# Binding a basic surface on a pRiA4b ORF-3 family protein

Arginine and lysine pose a double problem for a binder: their charged tips need polar partners or water, while their long stems offer surface for packing. This site, on the plasmid pRiA4b ORF-3 family protein from Lactobacillaceae, combined several of them with a tryptophan and exposed loop backbone.

Target sequence: MAFPIAMEIKVELQDRKPSTWRKLVVPIGLRYDQLHVLIQLSFGWQNMHLYQFYTEKDQDSLIVQEFDPELADNPFHQVSQRIAAESYVYPDLDAGPVVYEYDFGEDWLHKISLEKVLTAEELVHDEVALPSCVRGAGPIRREDSGSENEGNGERRAGYSKKTINAQLDRWSGAGEQMILADDLGLRPEF

Starting minibinder, 87 residues: MNREPVRYPNVGGYDVTLTPIEEEPDYTVYEVIVVDPDGTISEAEAIVPTKDPNPISYDVESEDPDADLDRLASVADQVVREYMREQ

All structures and binding outcomes here were computed, and none was checked by experiment. Each trial was compared with the baseline, the best design up to that point.

## The edge strand and its neighbours

In trial 1, P55D left predicted binding about where it was. The binder's loop proline had rested against target P18. Aspartate kept that contact and hydrogen-bonded to the backbone of target S19, but a backbone bond between binder Y58 and target G158 disappeared. The mutation was not kept.

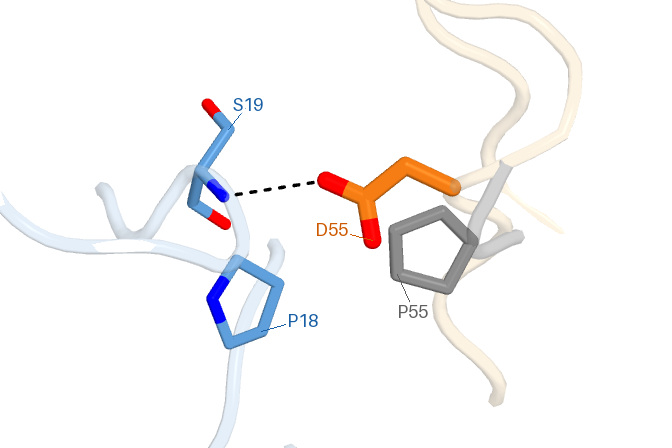
P55D beside target P18 and S19, with the old side chain gray, the new one orange and target residues blue. Here and below, any dashes link polar atoms that lie close in one sampled model; the text counts only contacts that most of the models share.

Under S57L and E61T, in trial 2, predicted affinity fell sharply. On the binder's fifth strand, S57 had lain against target A137 and hydrogen-bonded to the backbone of G138, while E61 only grazed target K162. Leucine cannot make that bond and may have been too bulky, but the variant could not be placed reliably, and neither mutation was tested alone.

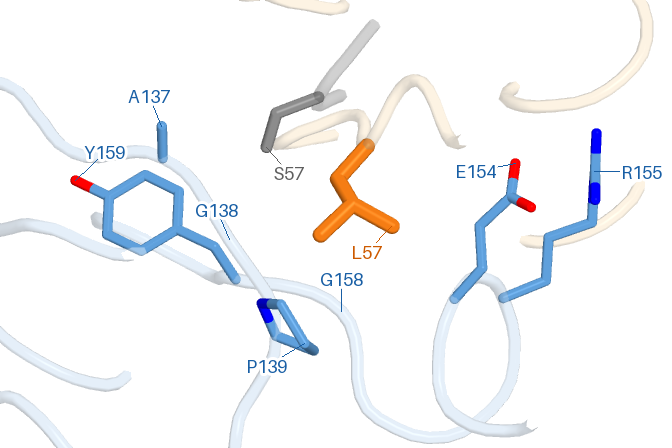
S57L among target A137, G138 and nearby residues.

Trial 3, E45A with E61M, was a large loss for modelled binding. Binder E45, on the fourth strand, had formed salt bridges with target R135 and K161. Their removal seems a likelier cause than the change at peripheral position 61, though no dependable pose emerged to check this.

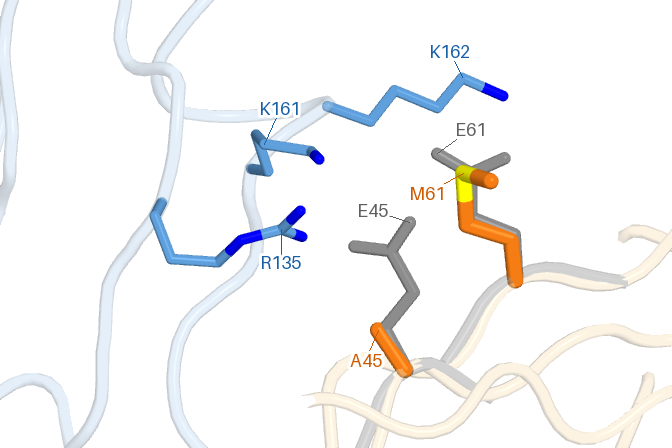
E45A and E61M laid onto the earlier design's pose, with target R135, K161 and K162.

## The sheet face

In trial 4, V29S impaired predicted binding. Valine on the binder's third strand had packed against target R135, which serine hardly reached. A hydroxyl was probably a poor substitute for hydrocarbon beside the arginine's stem.

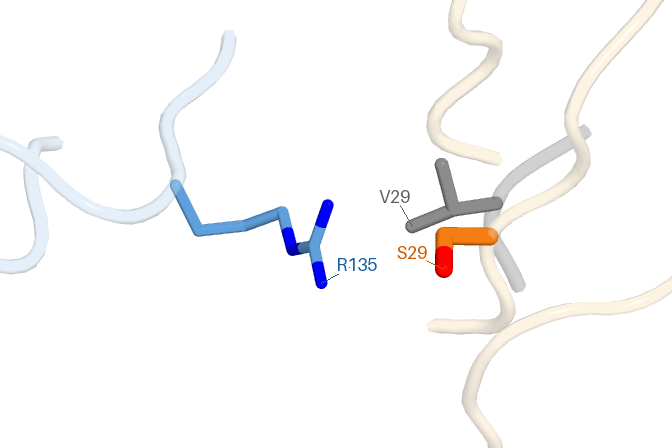
V29S beside target R135.

With G12D and I47V, in trial 5, predicted affinity went up, and the pair entered the baseline. Binder position 12 made no lasting target contact in either form. On the fourth strand, isoleucine had touched target R135 and A137, whereas valine touched W21 and A137. The shorter branch may have seated the sheet better, but the two mutations were never separated.

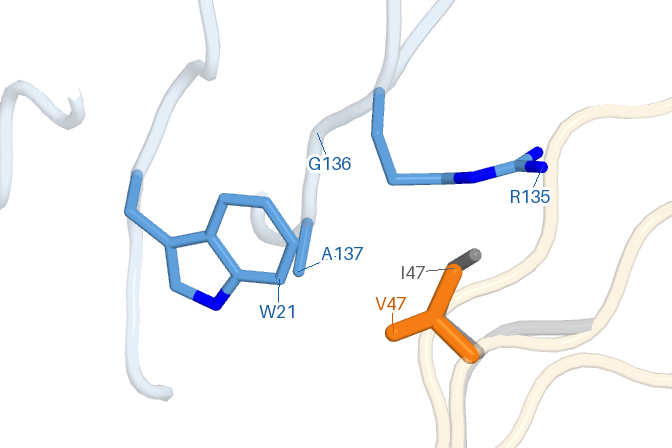
I47V with target W21, R135, G136 and A137.

Trial 6, E22D with Y27W, was a heavy loss for computed binding. Binder D22 retained the salt bridge to target R135. Tryptophan covered target W21, K23 and R135 as tyrosine had, but lacked its hydrogen bond to K23, and binder D26 lost its salt bridge to target K10. The larger ring may have disturbed these polar contacts, although the shorter acid could also have contributed.

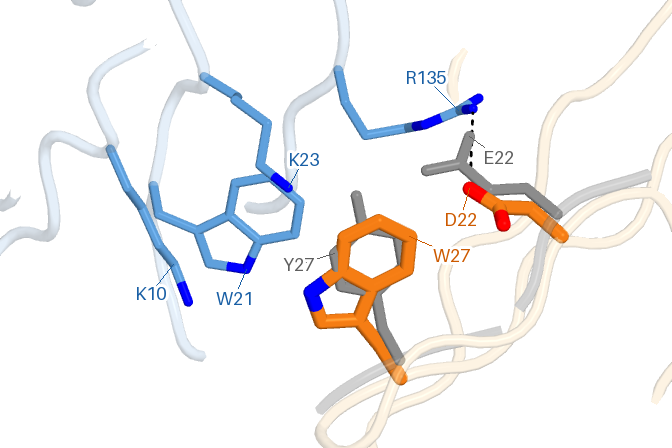
Y27W and E22D with target K10, W21, K23 and R135.

## The target's loops and the aromatic patch

In trial 7, D59E severely impaired predicted binding. Aspartate on the binder's fifth strand had packed against target Y159 and S160 and bonded to the backbone of K161. Glutamate reached the backbone of target K162 as well, but left Y159, while binder Y27 stopped packing against target K23. Since the charge was unchanged, length presumably mattered.

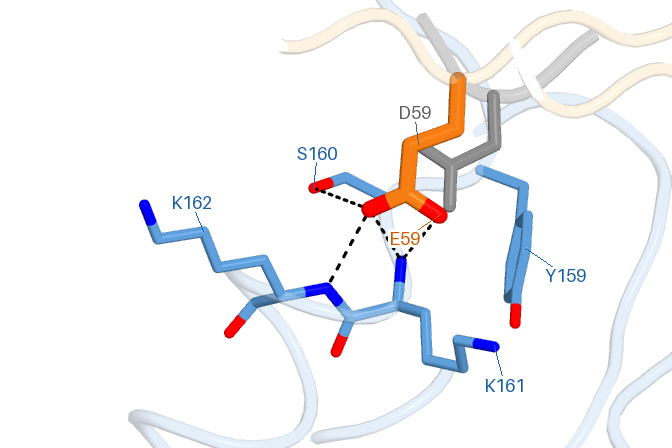
D59E with target Y159, S160, K161 and K162.

Under P55D, retried on the newer baseline in trial 8, predicted affinity held steady. Aspartate again touched target P18 and bonded to the S19 backbone, and binder D52 gained a salt bridge to target K17. Such polar contacts may only have repaid the cost of displacing water. The baseline stayed unchanged.

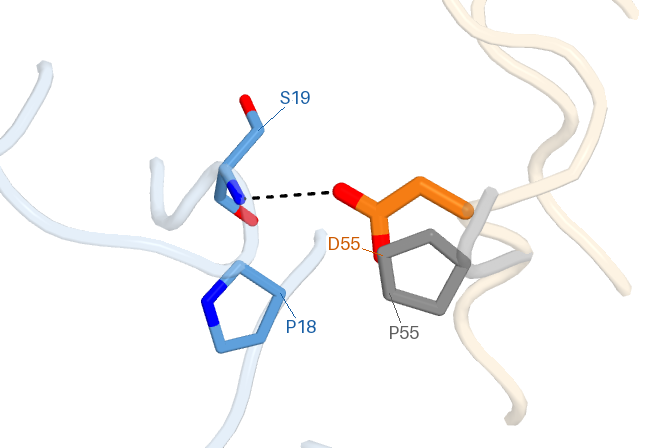
P55D beside target P18 and S19.

Trial 9, Y27F with S74A, was a loss for modelled binding. Phenylalanine kept only target W21, giving up tyrosine's contacts with K23 and R135. Binder position 74, in the helix, merely brushed target R156 either way. This suggested that the hydroxyl helped position the ring, though S74A could not be excluded.

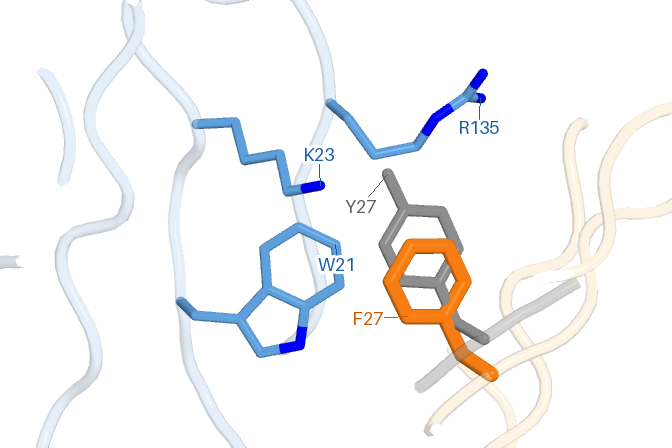
Y27F with target W21, K23 and R135.

In trial 10, P55D with D59E weakened predicted binding, though less than D59E alone. Binder D55 scarcely reached target P18 and S19. Binder E59 preserved the aspartate's contacts, and E61 gained a salt bridge to target K162, so the contacts did not readily explain the decline.

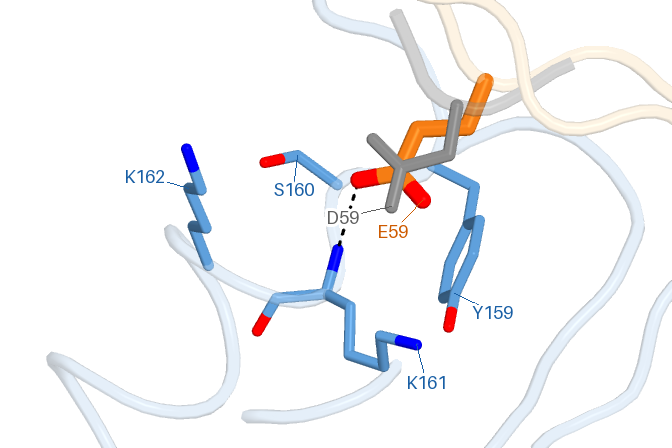
D59E beside target Y159 through K162.

## Around the target's arginines

Under V29A, in trial 11, predicted affinity rose, and alanine was carried forward. It still touched target R135, against which binder E45 and V47 now packed too, while binder P55 reached target R156. Given the serine result, the position seemed to prefer a side chain both small and nonpolar, letting its neighbours close around the arginine.

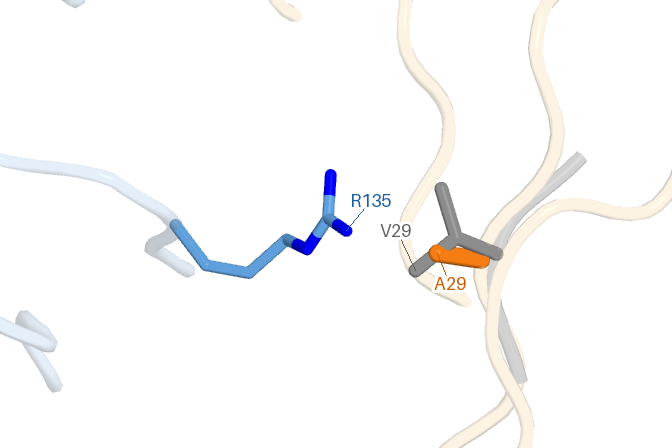
V29A beside target R135.

Trial 12, D77N, was a loss for computed binding. Aspartate on the binder's helix had paired with target R155 and packed against R156; the neutral amide held neither. Backbone bonds from binder I56 to target R155 and A157 also vanished, suggesting that the charge helped hold this target loop in place.

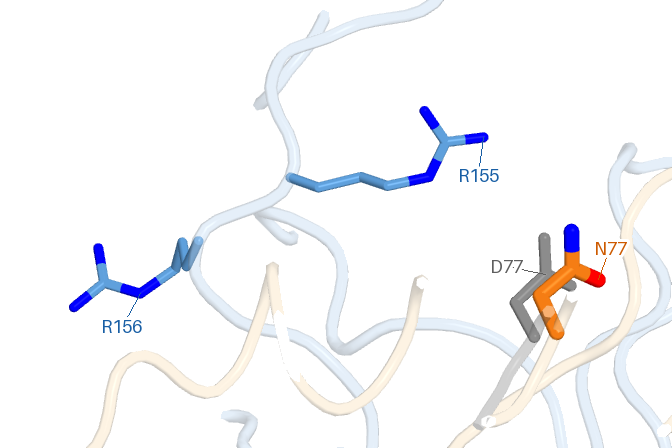
D77N with target R155 and R156.

In trial 13, D59Y impaired predicted binding. Tyrosine gave up aspartate's contact with target Y159 and its bond to the K161 backbone, instead bonding to target R22 and lying against G136, S160 and K161. The binder shifted on the target, probably to accommodate the ring.

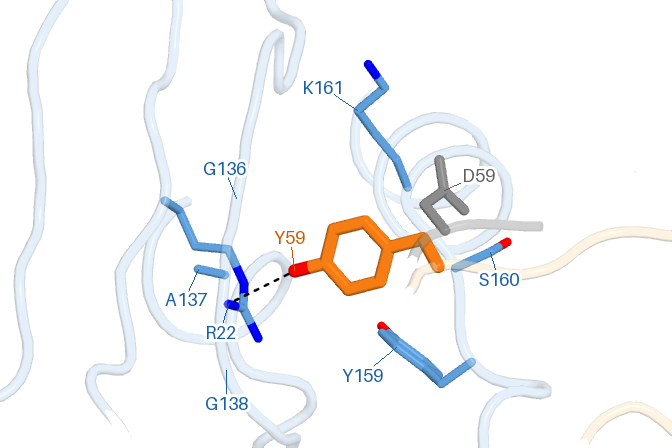
D59Y with target R22, G136, Y159, S160 and K161.

With Y27N and Y58E, in trial 14, predicted affinity dropped steeply, and no trustworthy pose remained. Binder Y27 had covered target W21, K23 and R135, while binder Y58 had leaned on target R156 and paired its backbone with A157 and Y159. Removing both rings probably weakened two separate patches, in unknown proportion.

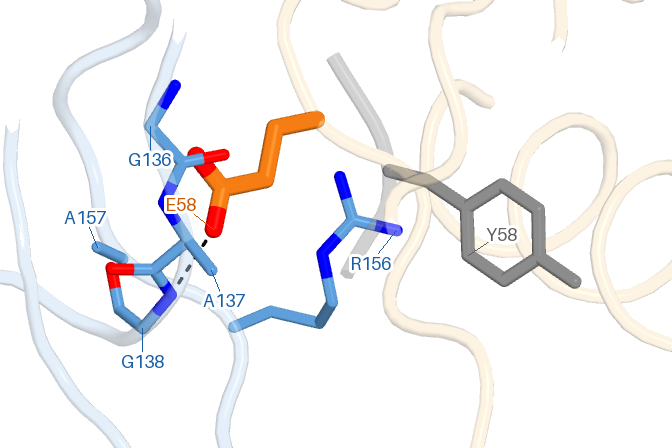
Y58E with target G136, A137, G138, R156 and A157.

Trial 15, E22D alone, was a loss for modelled binding. Either acid on the binder's second strand packed and paired with target R135. Farther away, binder P55 lost target R156 and A157, and binder I56 lost its backbone bond to target R155. The shorter reach may have tugged the binder, but the local contacts offered no explanation.

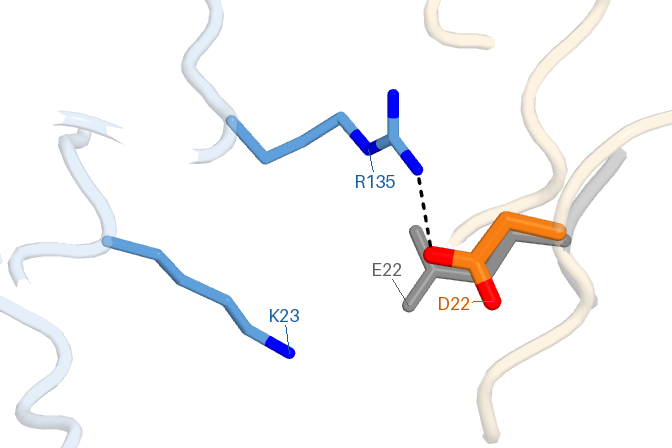
E22D with target K23 and R135.

## The rim of the interface

In trial 16, P55D with S74D reduced predicted binding. Binder D74 gained a salt bridge to target R156, but D55 surrendered proline's packing against target P18, R156 and A157. Backbone bonds from binder I56 and Y58 to the target loop around A157 were also lost, apparently outweighing the new charge pair.

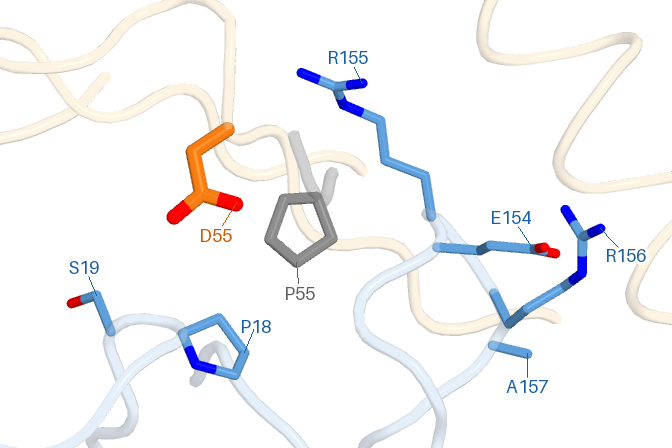
P55D with target P18, S19 and E154 through A157.

Under S57G and A73Y, in trial 17, predicted affinity went far down. The new tyrosine on the binder's helix packed against target R156, but glycine lost serine's hold on target A137 and G138, and binder I56 lost backbone bonds to the target. Glycine may have loosened the strand, or tyrosine may have displaced the target loop.

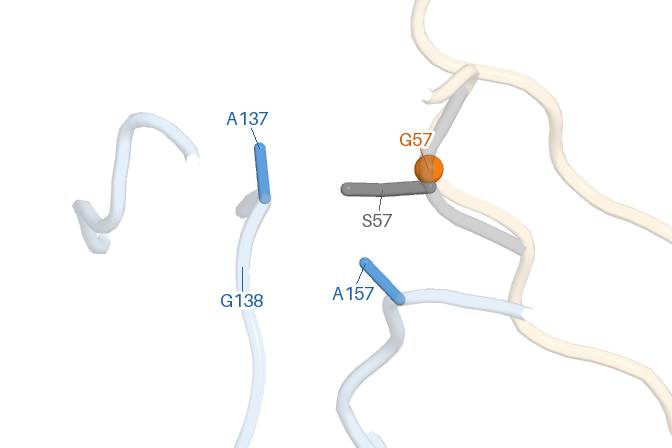
S57G with target A137, G138 and A157.

Trial 18, P49N, was a gain for predicted binding and was kept. Proline on the binder's fourth strand had made no persistent target contact. Asparagine hydrogen-bonded to target W21, and binder D52 engaged both the side chain and backbone of target S19. These bonds seemingly outweighed the contacts that binder P55 and I56 lost with target R155 through A157.

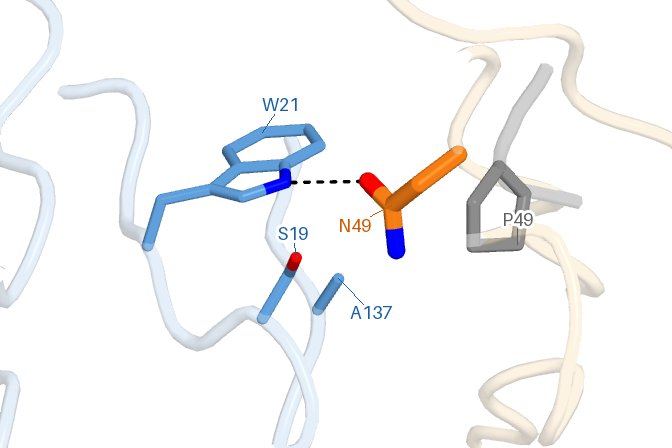
P49N with target S19, W21 and A137.

## The whole interface

The best design carried G12D, V29A, I47V and P49N. It was predicted to bind far better than the start, with a confidently modelled interface.

Final sequence: MNREPVRYPNVDGYDVTLTPIEEEPDYTAYEVIVVDPDGTISEAEAVVNTKDPNPISYDVESEDPDADLDRLASVADQVVREYMREQ

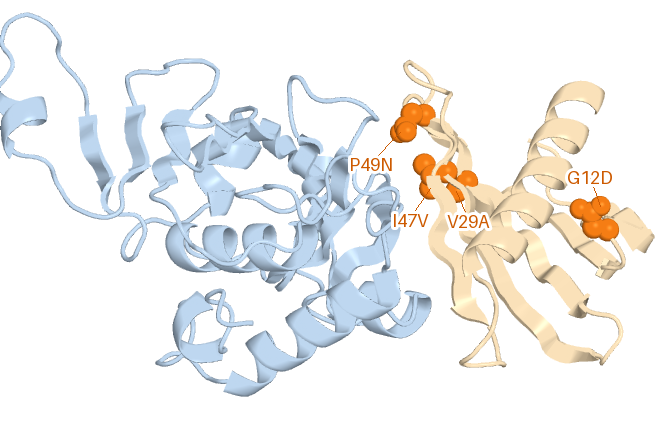
The final complex, with the target pale blue, the binder pale orange and side chains that differ from the start as orange spheres.

The predictions favored a binder that surrounded target R135, with glutamates at binder positions 22 and 45 for its charge and small nonpolar side chains at 29 and 47 for packing. They favored tyrosine at binder position 27, spanning target W21, K23 and R135, and asparagine at 49 as a polar partner for target W21. Along the target's loop backbone they preferred short hydrogen-bonding residues, binder S57 and D59. An acid on the binder's helix near target R155 also seemed useful, although D70 had taken over that pairing from D77 in the final model.

The changes to avoid, by these predictions, were lengthening binder residue 59, shortening 22, putting serine at 29 and neutralizing 77. Replacing binder Y27, E45 or S57 also fared badly, though always alongside a second mutation. Aspartate at binder position 55 never brought a gain, and an added hydrogen bond or salt bridge did not by itself ensure better predicted binding.